Q: The site on NPC intracellular cholesterol transporter 2 homolog a, from spider mites (Tetranychidae), mixes exposed greasy side chains with charged residues and open backbone. How does a 74-residue helical minibinder cover the grease while satisfying the polar groups?

Target: MIYLFLLLALINTSFAGEVNFDVCSDDLHGPTKVDVVGCEADDCTLYKGKDVTFEADFESPVDTDDLTIAVSARLFGVWQPWGKAPDKICGVNIECPLKKGQKYTYKFSTPILADYPSIRTRVKYNLKTPTGENIICFTFPVSIK

Starting binder: QTLEELFEELFEEYSLDELAEIFKKAYREAKESGFLSEELARKIEKFYLDMVEYIASYFGEPVNPEEYIKALKQ

A: It lays hydrophobic side chains over the target's Leu75, Phe76 and Ile119, hydrogen-bonds to target Gln80, Gly83 and Arg120, and forms a salt bridge from its own Asp17 to target Arg74. None of these binders has been made or tested, so structures and binding effects are all predictions.

Q: The opening step is P62E. Binder Pro62, in a loop, makes a backbone hydrogen bond to target Gln80. Would you keep the variant or drop it?

A: Drop it; predicted binding suffers badly. Glu62 retains that bond, but binder Ala56 and Phe59 lose touch with Gln80. Proline's rigidity may hold this stretch in shape.

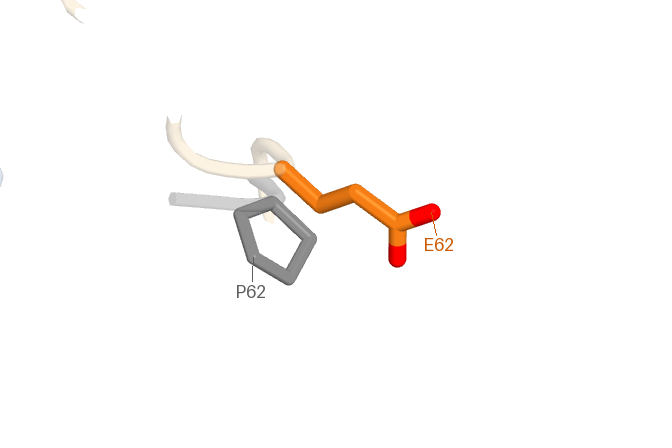
P62E, with no target residue near enough to draw; close-ups show old side chains in gray, new ones in orange and target residues in blue. Throughout, dashed lines are the polar contacts of just the one model drawn; the description keeps to bonds found in a majority of the models.

Q: Binder Ser15, in a loop, lies against target Arg120. In helix 2, Ala20 touches target Phe76 and Lys25 has no steady partner. In which direction does S15T+A20G+K25E push binding?

A: Upward, in the prediction, making this the best design so far. Thr15 stays against Arg120, Gly20 only grazes Phe76, and Glu25 stays clear of the target. Binder Ile55 gains target Pro117, while Tyr48 loses a hydrogen bond to Phe76's backbone. No single mutation can take the credit.

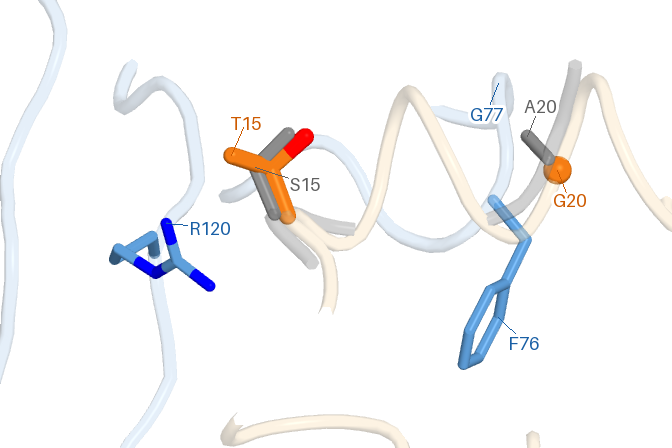
S15T and A20G, with target Phe76, Gly77 and Arg120.

Q: With those mutations carried forward, binder Pro62 still bonds to target Gln80. Is P62E an upgrade here?

A: No, a predicted downgrade. Glu62 hardly reaches Gln80, and binder Tyr58 loses its hydrogen bond to the backbone of target Asp115. A loss in both backgrounds supports a shaping role for proline.

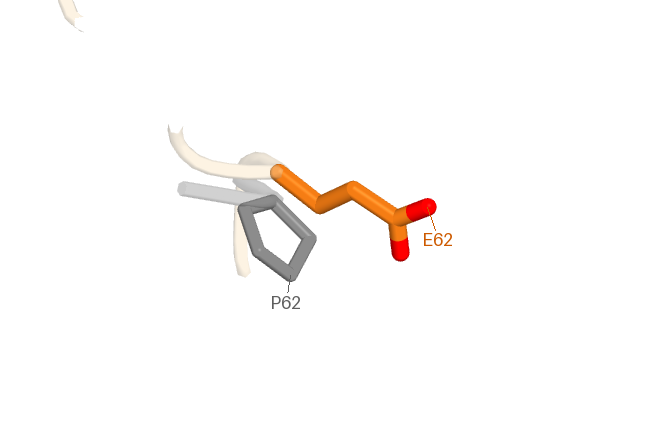
P62E, with no target residue close enough to show.

Q: Binder Phe59, in helix 3, nestles among target Ala73, Leu75, Gln80 and Trp82, and bonds backbone to backbone with Gly83. Keep F59Y or drop it?

A: Drop it; modelled binding suffers. Tyr59 keeps Trp82 and the Gly83 bond but loses the rest. The added hydroxyl probably fits poorly in this largely nonpolar hollow, displacing the ring.

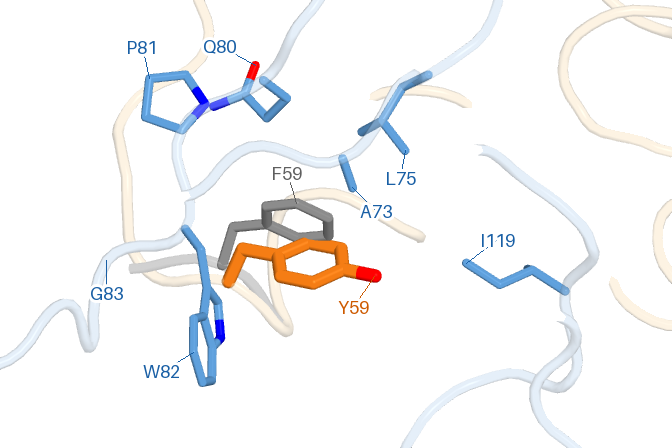
F59Y, with target Ala73, Leu75, Gln80, Pro81, Trp82, Gly83 and Ile119.

Q: Binder Ile55, also in helix 3, rests against target Leu75 and Pro117. Which way does I55W move binding?

A: Sharply downward, by the prediction. Trp55 keeps both partners and adds target Ile119, but binder Leu16 loses Phe76 and Ile119, and Glu12 loses its backbone bond to target Arg120. The bulky ring seems to gain contact by crowding out its neighbors.

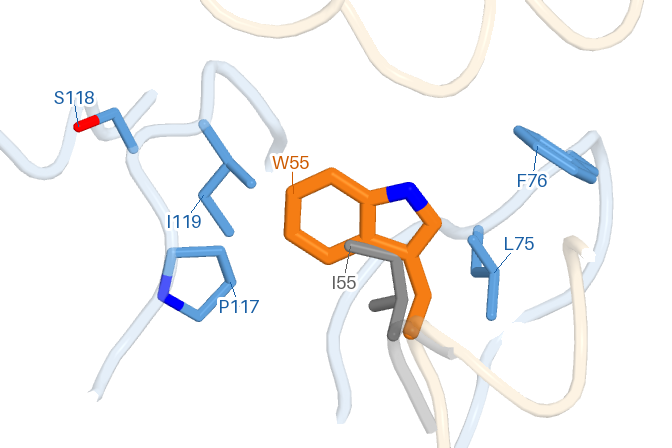
I55W, with target Leu75, Phe76, Pro117, Ser118 and Ile119.

Q: Binder Leu19 in helix 2 touches target Phe76, and Ala56 in helix 3 touches Gln80. Tyr68 in helix 4 covers target Leu75 and Val78 and hydrogen-bonds to Gln80. Is L19E+A56L+Y68D an upgrade?

A: No, a severe predicted downgrade. No reliable bound arrangement emerges, so there are no new contacts to read. Putting carboxylates against greasy target residues is a plausible cause, though the larger Leu56 may contribute.

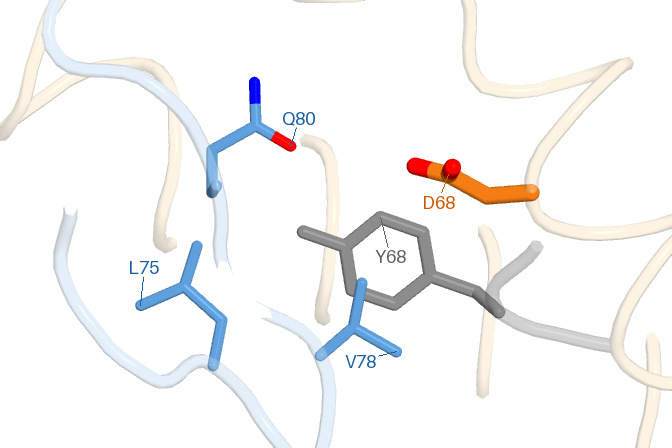
Y68D, with the variant laid onto the earlier design's pose beside target Leu75, Val78 and Gln80.

Q: A56L+E67T+Y68H changes binder Ala56 and Tyr68 again, along with Glu67, which leans on target Val78 from helix 4. Would you keep it?

A: Drop it; expected binding suffers heavily. Leu56 adds target Leu75, His68 loses Leu75 but keeps Val78 and the Gln80 bond, and Thr67 only brushes Val78. Binder Phe59 loses Gln80 and its Gly83 bond. Leu56 may wedge helix 3 out of place, but it is never examined alone.

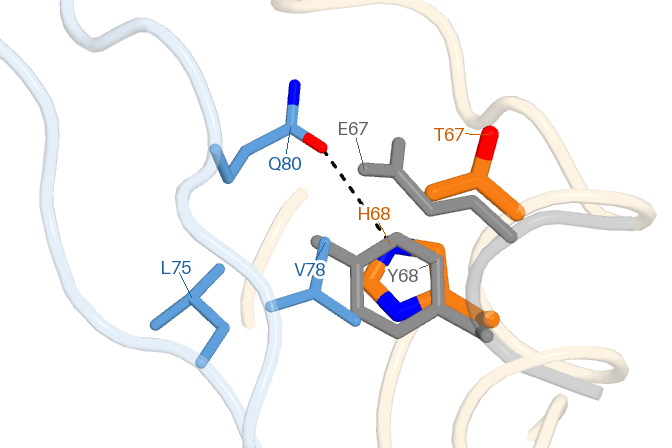
Y68H and E67T, with target Leu75, Val78 and Gln80.

Q: At the end of helix 1 and just beyond, binder Glu13 and Tyr14 bond to target Arg120 through their backbones, and Thr15 lies against it. Where does E13Q+Y14F+T15S push binding?

A: Nowhere; the prediction stays about level, and these mutations are left behind. Gln13 keeps the bond and Ser15 the contact, while Phe14 only skims Arg120. A grip made largely through backbone can plausibly tolerate similar side chains.

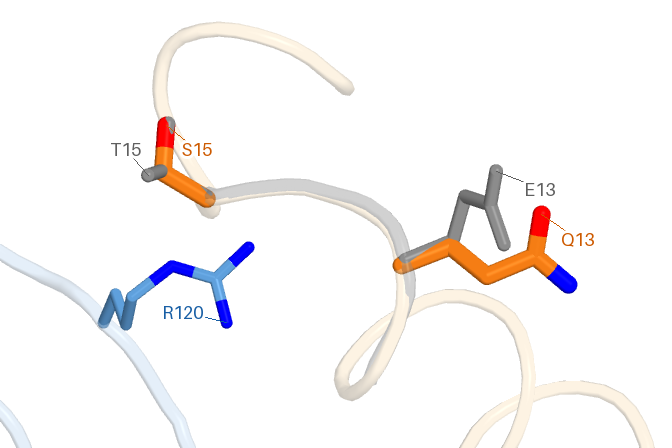
E13Q and T15S, with target Arg120.

Q: Binder Glu8 in helix 1 grazes target Pro117 and Ser118, Gly20 grazes Phe76, and Gly60, in a loop, grazes Gly83. Is E8N+G20L+G60A an upgrade?

A: No, a computed downgrade. Leu20 now presses on Phe76 and Ala60 on Gly83, while Asn8 has no steady partner. Binder Phe11, Ile55 and Ala56 lose target Phe76, Pro117 and Gln80, respectively. Filling small gaps may shift the wider fit, though the blame cannot be assigned to one mutation.

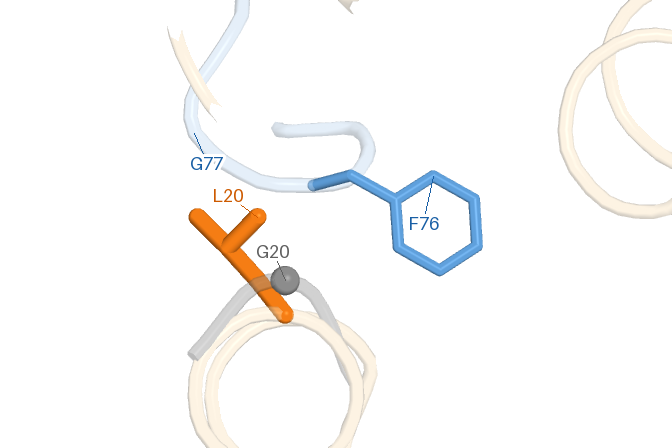
G20L, with target Phe76 and Gly77.

Q: Binder Leu19 sits against target Phe76. Do you keep or drop L19Q?

A: Drop it; predicted binding falls steeply. Gln19 still touches Phe76, and new hydrogen bonds to the target's backbone form elsewhere, but binder Phe11 loses Phe76 and Glu12 loses its bond to Arg120. A polar amide is probably a poor fit in the greasy cluster around that ring.

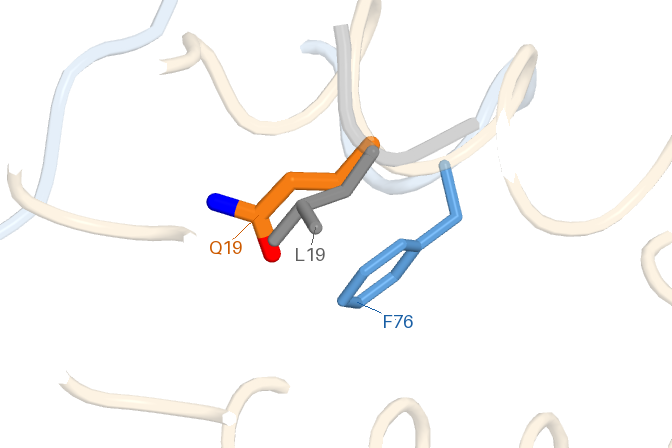
L19Q, with target Phe76.

Q: Binder Glu29, in helix 2, makes no lasting contact with the target. In which direction does E29L push binding?

A: Upward, as modelled, so Leu29 joins the best design so far. It has no steady target partner either, and the contacts do not explain the gain. Leucine might stabilize the binder's own fold.

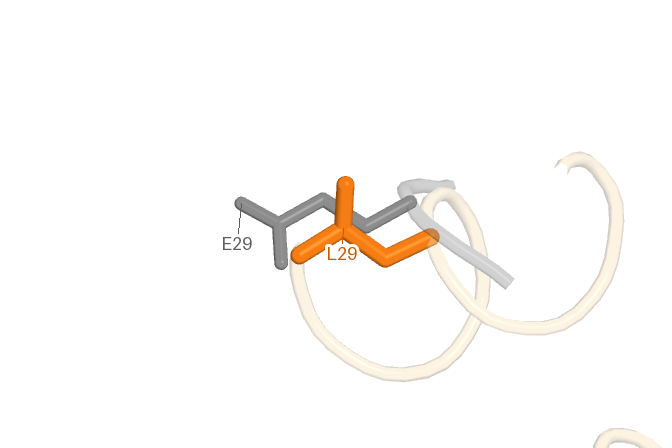
E29L, with no target residue within drawing range.

Q: Binder Ala71, in helix 4, lightly brushes target Phe76 and Val78. Is A71V an upgrade?

A: No, more of a predicted sidegrade, so Ala71 stays. Val71 settles against Val78, and binder Tyr54 picks up target Pro117. Extra contact at the rim apparently adds little.

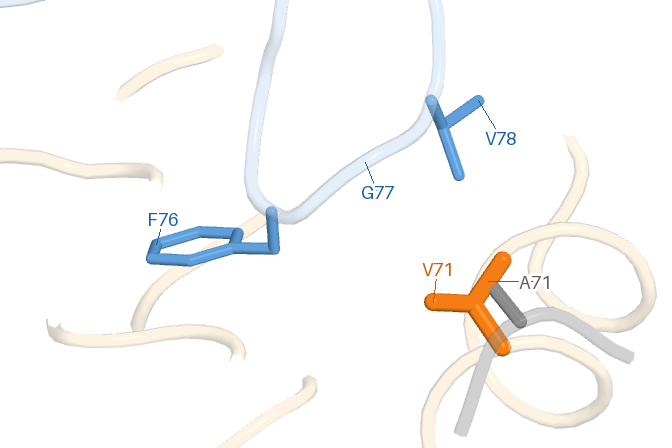
A71V, with target Phe76, Gly77 and Val78.

Q: Binder Glu61, in a loop, makes a backbone bond to target Gln80 and touches Pro81. Would you keep E61S or drop it?

A: Either way; computed binding hardly shifts, and Glu61 remains. Ser61 hydrogen-bonds to Gln80 and to the backbone of Pro81, which it still touches. This looks like an even trade of polar interactions.

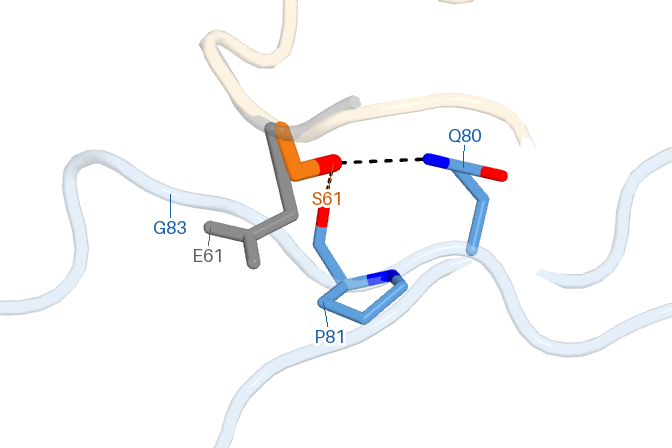
E61S, with target Gln80, Pro81 and Gly83.

Q: Binder Tyr48, in helix 3, lies against target Phe76. Which way does Y48D send binding?

A: Far downward, in the prediction. Asp48 scarcely reaches Phe76, and although some contacts appear elsewhere, binder Glu13 and Tyr58 lose backbone bonds to target Arg120 and Lys84. A short, charged side chain likely cannot replace the cover an aromatic ring provides.

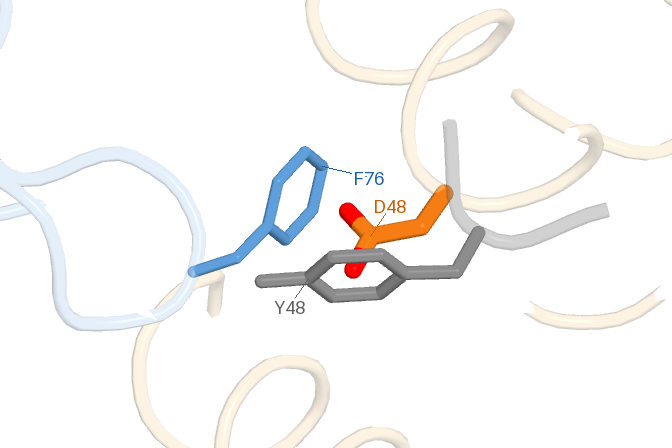
Y48D, with target Phe76.

Q: Binder Thr15 rests against target Arg120. Is T15S alone an upgrade?

A: No, a sidegrade by prediction, and Thr15 stays. Ser15 makes the same contact. Threonine's methyl seems dispensable, which suggests S15T did little for the earlier gain.

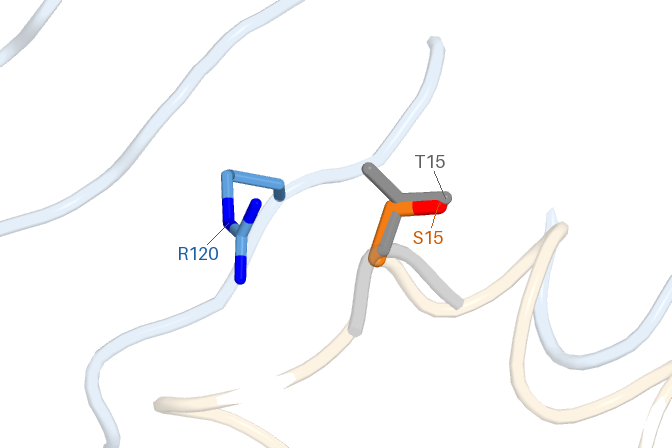
T15S, with target Arg120.

Q: Back at binder Leu19, beside target Phe76, do you keep or drop L19T?

A: Drop it; expected binding suffers. Thr19 still touches Phe76, but binder Tyr58 loses its backbone bond to target Lys84. Threonine and glutamine both keep the contact yet fare worse, so leucine's nonpolar bulk probably matters.

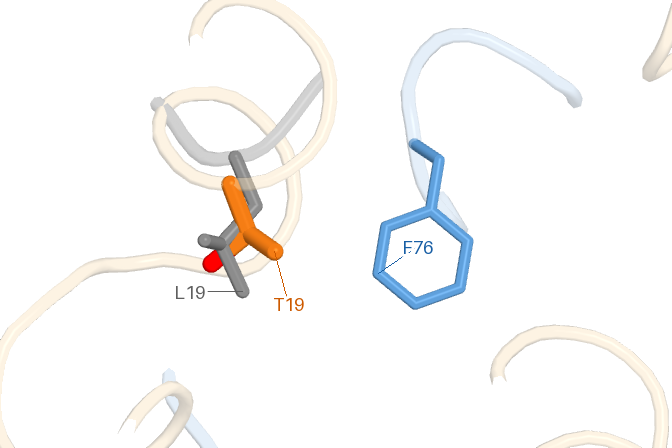
L19T, with target Phe76.

Q: Which design comes out best overall?

A: The one carrying S15T+A20G+K25E+E29L. It is predicted to bind better than the start, with a confidently modelled interface.

Final binder: QTLEELFEELFEEYTLDELGEIFKEAYRLAKESGFLSEELARKIEKFYLDMVEYIASYFGEPVNPEEYIKALKQ

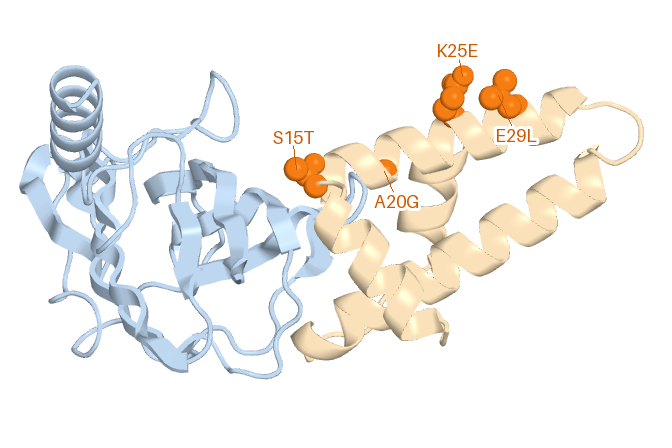
The final complex, with the target in pale blue, the binder in pale orange and side chains that differ from the start as orange spheres.

Q: So what does this target want from a binder?

A: The predictions favor a snug, nonpolar cover for target Leu75, Phe76 and Ile119, supplied by binder Phe11, Leu16, Leu19, Tyr48, Met51, Val52 and Ile55. Single mutations support leucine at 19, a ring over a short acid at 48, isoleucine over tryptophan at 55, phenylalanine without a hydroxyl at 59, and proline at 62. Small Ala56 and aromatic Tyr68 look worth keeping, though they are changed only in combinations.

Around that core, the models retain backbone bonds to target Arg120, Gln80 and Gly83, and the salt bridge from binder Asp17 to target Arg74. Binder positions 13 to 15, 61 and 71 tolerate the modest swaps examined, and Leu29 helps from outside the interface. The predictions disfavor polar or charged groups against the greasy patch, and extra bulk that wins a contact by displacing others.